# Designing a minibinder against bacterial peptide chain release factor 2

How can a small protein cover exposed hydrocarbon that is surrounded by charge? That is the problem posed by this site on peptide chain release factor 2, the bacterial protein that ends translation at certain stop codons. Nonpolar and aromatic side chains sit among acids and lysines on its helices and a connecting loop. Covering the former displaces water favorably, while burying the latter without a partner is costly.

Target sequence: MNEVLNMIDDLKKVKQKLVSGDTAGAIKLIDESVAYKEKEVKDFETWLEEEERLAASKMQSPSESQYDLPFPEGVR

Starting binder, 86 residues with three helices: PLKVIKFLKKLIKVIKYRGRLRKLLKRQSKKKKSPPSKKIVEELVELIDIIIKMLEELIEEYEKYSEEEKEEVEKQIKKLKKIILN

All structures here are computer models, and all effects on binding are predictions drawn from them, not measurements. Each candidate is made from, and compared with, the template, meaning the best design so far. Residues belong to the binder unless marked as the target's.

## V45→W and I77→R

This candidate ranks worse than the starting design. In helix 2, W45 keeps valine's contact with target K15 and extends to target V19. In helix 3, R77 replaces packing against target E3 with a salt bridge. Elsewhere, K26 stops packing on target D31, and E74 on target M1. The new contacts do not explain the decline, and neither change can be blamed individually.

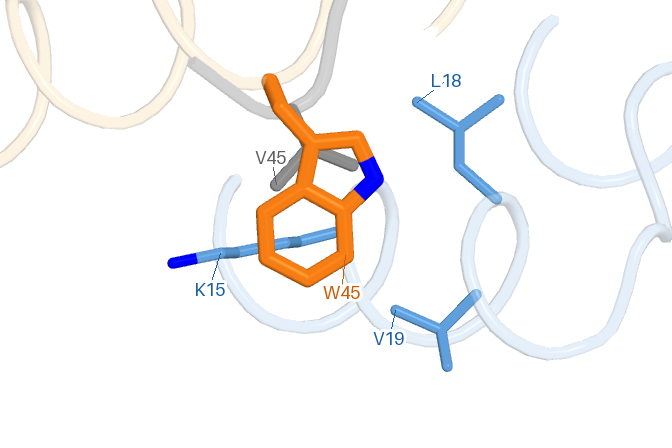
V45→W beside target K15, L18 and V19, with the old side chain in gray, the new one in orange and target residues in blue. Here and below, any dashes link polar atoms that lie close in one sampled model; the text goes by what most predictions agree on, which may be fewer bonds.

## I48→F, D49→E and Y62→F

Together these rank about level with the template. F48 still meets target L11, V14 and K15, and its ring adds target L18 and I30. E49 preserves the salt bridge to target K15, while F62 covers target M1 as tyrosine did. Helix 2 seems to tolerate these similar side chains, but wider contact brings no gain.

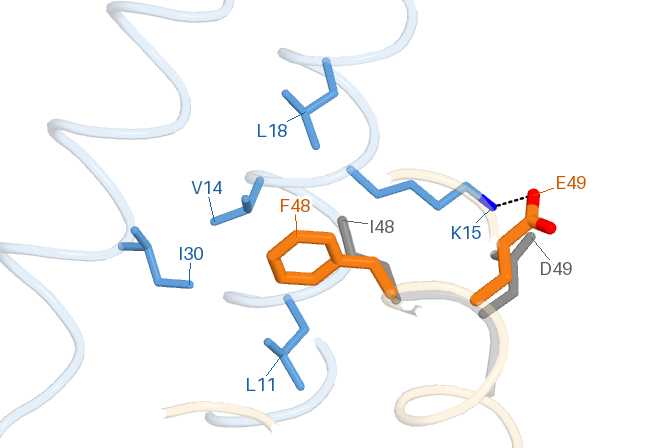
I48→F and D49→E with target L11, V14, K15, L18 and I30.

## K6→R, V41→A and L80→S

The ranking hardly moves. R6, in helix 1, forms a salt bridge with target E52, where lysine had no steady partner. Shortening V41 to alanine gives up target L18, while S80 still touches target F44. A gain could be masking a loss, or all three changes could matter little.

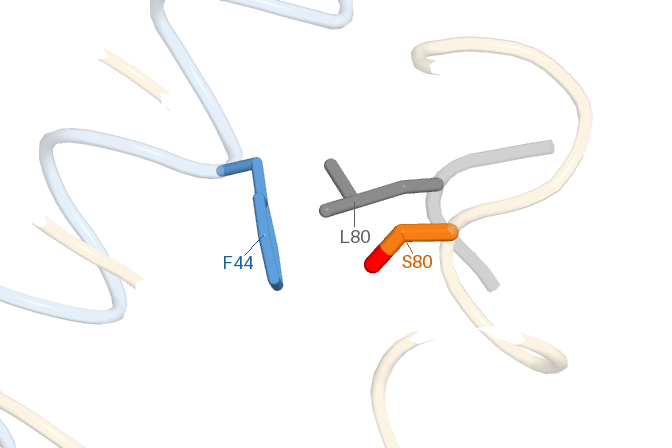
L80→S next to target F44.

## P1→S and G19→W

This pair ranks better and becomes the template. Position 1 has no steady target contact before or after. G19, in helix 1, only grazed target Y36, whereas W19 lies against target Y36, K37, E38 and V41 and hydrogen-bonds to the backbone of target A35. Filling empty space beside the target's loop with a broad ring is the likelier source of the gain, although the changes are not tested separately.

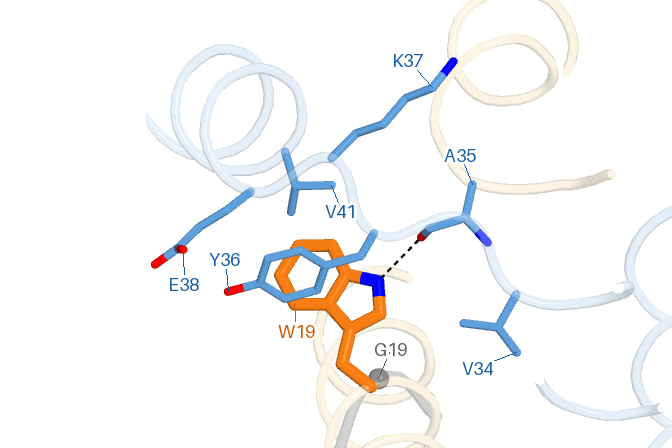
G19→W among target V34, A35, Y36, K37, E38 and V41.

## E72→F

This single change is expected to help, and it is carried forward. E72, in helix 3, had no steady partner on the target, but F72 rests against target W47. Covering an exposed aromatic ring with another plausibly explains the benefit. W19 also shifts, losing its hydrogen bond to target A35 while touching target V34.

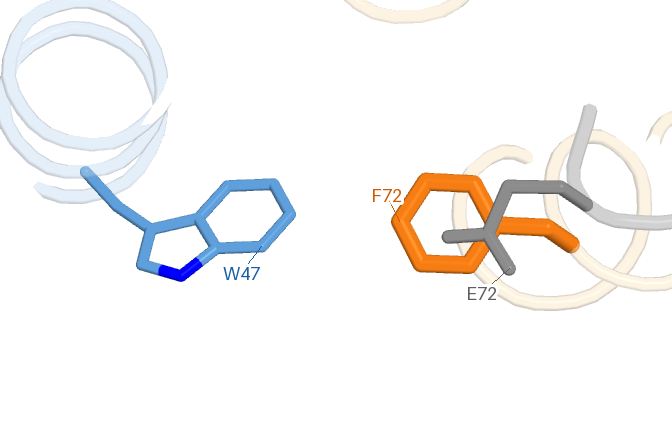
E72→F alongside target W47.

## K6→R

On its own, this change leaves the ranking essentially where it was. Lysine only brushed target E52, and arginine makes a salt bridge to it. An exposed ion pair competes with water, and K9 already pairs with this acid, which may be why the addition earns nothing.

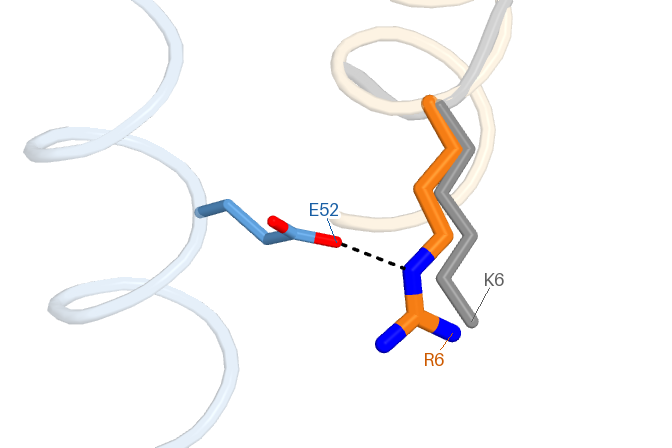
K6→R near target E52.

## R22→Y, L25→F and I77→H

The combination ranks far worse. In helix 1, Y22 retains target V34 but loses arginine's salt bridge to target D31 and its packing on target I30. F25 adds target V14 and A26 to leucine's contacts with target L18, I27 and I30. H77 trades packing on target E3 for hydrogen bonds to that residue and the backbone of target M1. Losing the charge pair is a plausible cause, as is crowding by F25, but neither is isolated.

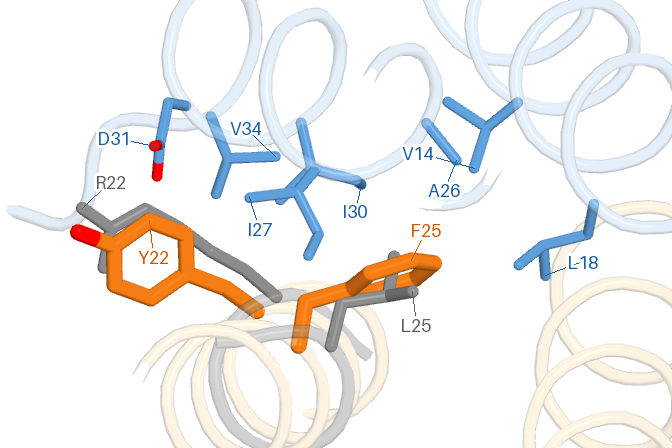
L25→F and R22→Y with target V14, L18, A26, I27, I30, D31 and V34.

## R18→A, W19→R and I59→V

These changes are expected to hurt badly. In helix 1, A18 keeps target V34 but loses target M7 and a hydrogen bond to the backbone of target S33. R19 stays on target Y36 and pairs with target E38, giving up tryptophan's coverage of target V34 and A35. In helix 2, V59 no longer reaches target V4. Each change removes packing, so any of them could contribute.

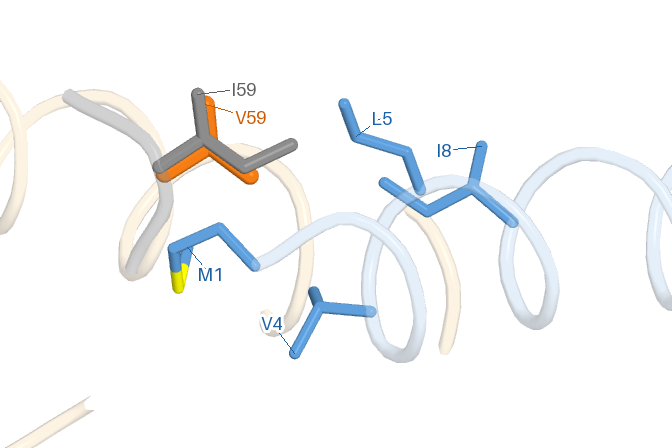
I59→V facing target M1, V4, L5 and I8.

## R22→K, E74→A and L85→F

This candidate ranks better, and all three changes enter the template. K22 preserves the salt bridge to target D31 and the packing on target I30 and V34, adding a hydrogen bond to the latter's backbone. A74 lets go of target M1 but removes a negative charge close to target E3. In the binder's tail, L85 only skimmed target S33 and A35, whereas F85 settles on target E3 and M7. Its neighbor N86 gains hydrogen bonds to the backbone of target S33 and V34. Less repulsion and a better-seated tail may both contribute.

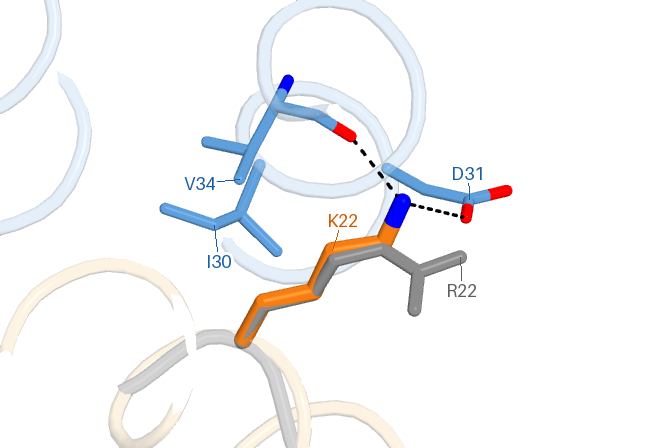
R22→K beside target I30, D31 and V34.

## K9→R and I12→V

Neither help nor harm is expected from this helix 1 pair. R9 keeps lysine's contacts with target L48 and E52 and adds a salt bridge to target E49. V12 touches target F44 and E45, just as isoleucine did. Again, an extra surface ion pair comes without an improvement.

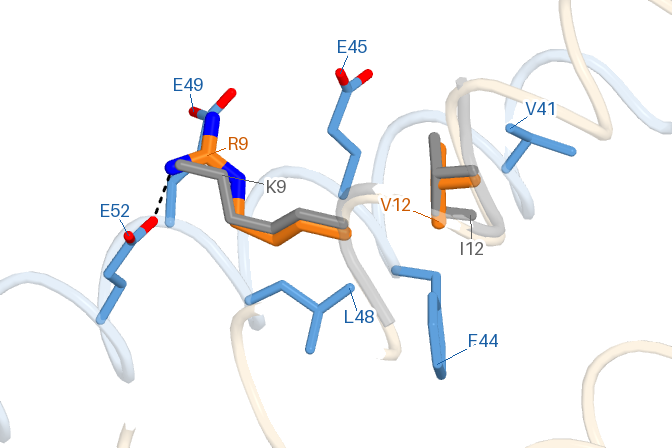
K9→R and I12→V with target V41, F44, E45, L48, E49 and E52.

## I59→V, E69→D and K75→F

The result ranks alongside the template. V59 holds target M1 but loses target V4 and L5. Positions 69 and 75, in helix 3, make no steady target contact in either form. Valine's tolerance here suggests that the earlier large drop owed more to position 18 or 19.

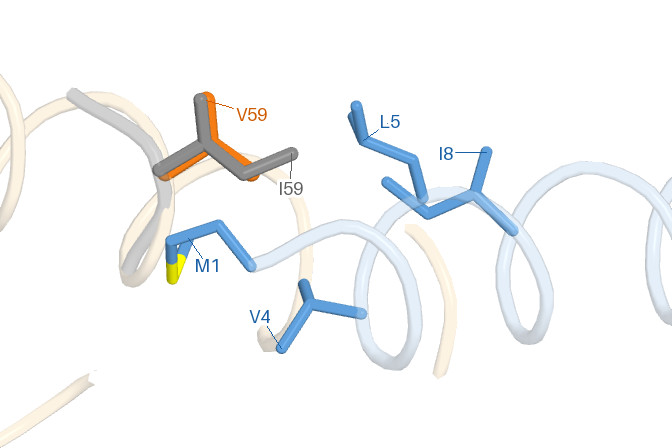
I59→V against target M1, V4, L5 and I8.

## Y62→W and K75→F

This candidate ranks no better or worse. W62 meets only target M1, as tyrosine did, and F75 again finds no partner. An aromatic ring probably needs uncovered target surface within reach to be useful.

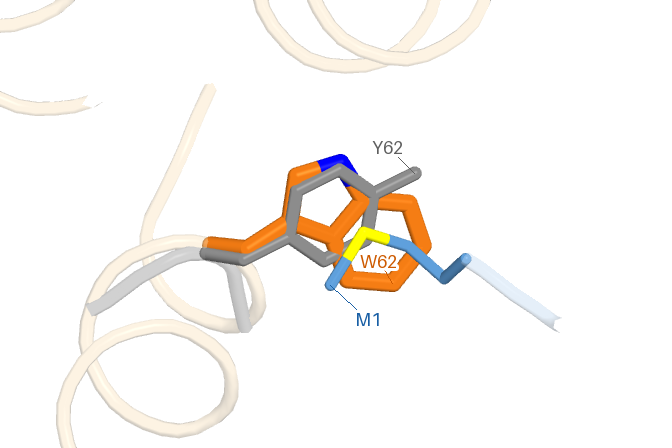
Y62→W next to target M1.

## R18→A

Alone, this change ranks far worse. Arginine lay across target M7 and V34 and hydrogen-bonded to the backbone of target S33, while alanine scarcely reaches M7 or V34. W19 also loses target A35, and F72 and Q76 lose target W47 and F44, respectively. The long side chain seems to brace the wider interface, and its removal could account for much of the earlier drop involving R18→A.

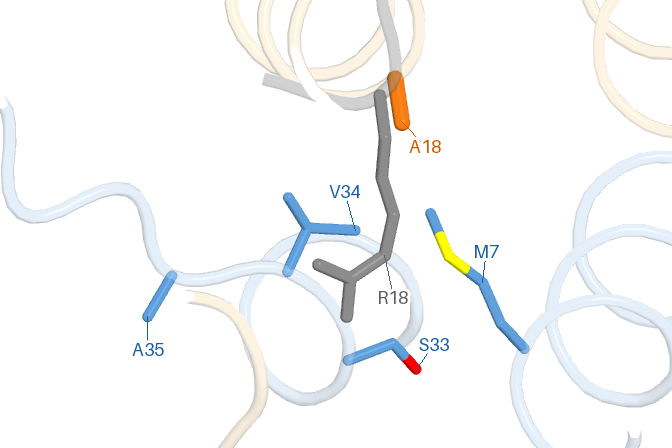
R18→A with target M7, S33, V34 and A35.

## L8→M, Q76→V and I84→L

A large loss of binding is predicted for this set. In helix 1, M8 keeps target L48 and adds target F44. In helix 3, V76 retains target F44 but loses target W47, which F72 also leaves. L84 preserves isoleucine's packing on target M7 and its backbone hydrogen bond with target A35. Uncovering the target's tryptophan may be the cost, though no single change is shown to be responsible.

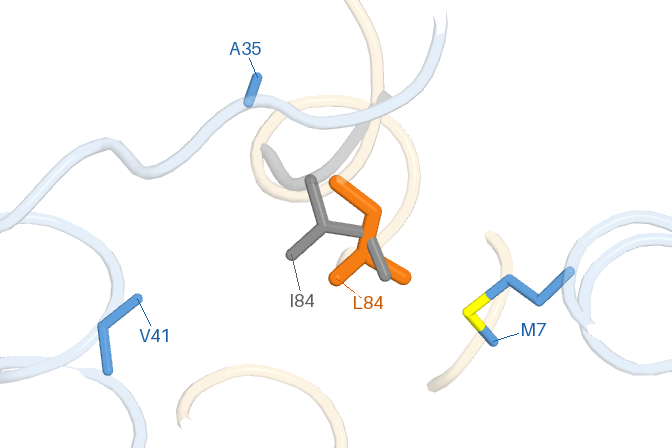
I84→L among target M7, A35 and V41.

## K26→I and I83→M

The ranking holds steady. I26, in helix 1, still touches target D31 but cannot form lysine's salt bridge, so that bridge appears dispensable with K22 nearby. M83, in helix 3, keeps the backbone hydrogen bond with target K37 and the contacts with target E40 and V41, while exchanging packing on target K37 for target F44.

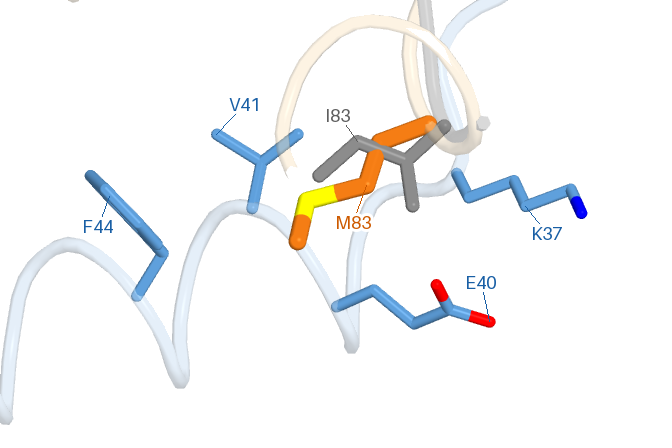
I83→M beside target K37, E40, V41 and F44.

## I77→V

No appreciable effect is expected. Valine rests on target E3 as isoleucine did, so the extra carbon seems unnecessary. R18 loses its hydrogen bond to target S33 without penalty, suggesting that arginine's value lies more in its reach and packing.

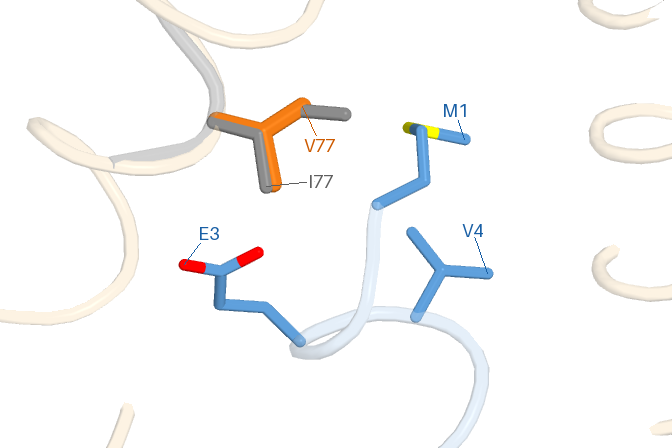
I77→V near target M1, E3 and V4.

## I83→M

By itself, this change also ranks about even. Methionine again shifts its packing from target K37 to target F44, and F72 picks up target F71. The backbone hydrogen bond to target K37 persists, which may be why either side chain serves.

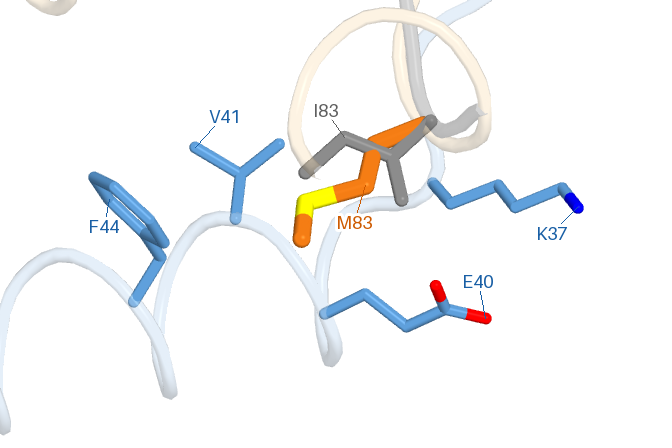
I83→M with target K37, E40, V41 and F44.

## What this target wants from a binder

The best design carries P1→S, G19→W, R22→K, E72→F, E74→A and L85→F. It ranks far better than the start, and its interface is predicted with confidence.

Final sequence: SLKVIKFLKKLIKVIKYRWRLKKLLKRQSKKKKSPPSKKIVEELVELIDIIIKMLEELIEEYEKYSEEEKEFVAKQIKKLKKIIFN

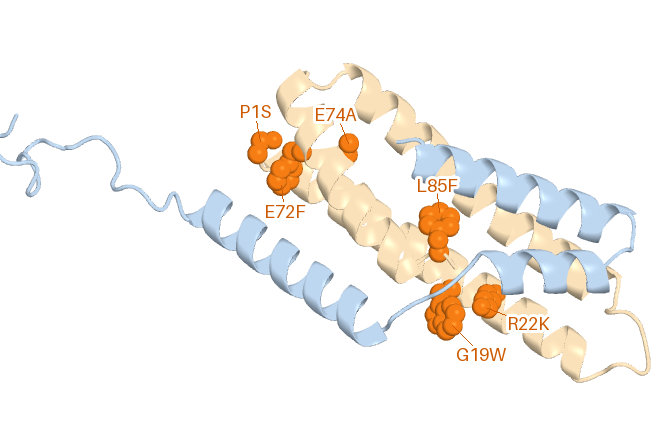
The whole final complex, with the target in pale blue, the binder in pale orange and side chains that differ from the start as orange spheres.

The predictions favor aromatic rings that reach exposed target surface. The clearest case is F72 on target W47, with Q76 beside it. W19 on target A35 and Y36, and F85 on target E3 and M7, fit the pattern, though both arrive with other changes.

They also favor a long side chain at position 18, where arginine spans target M7 and V34, and probably a positive charge at 22 facing target D31. Along helix 2, nonpolar residues at 48, 51, 52, 55 and 59 cover the target's first helix, with an acid at 49 meeting target K15. Positions 83, 84 and 86 hold the target's loop region through backbone hydrogen bonds.

The features to avoid are alanine at 18 and, less certainly, changes that uncover target W47, remove the charge at 22 or place an acid near target E3. Extra salt bridges from positions 6 and 9, and rings with no fresh surface to cover, bring no predicted gain.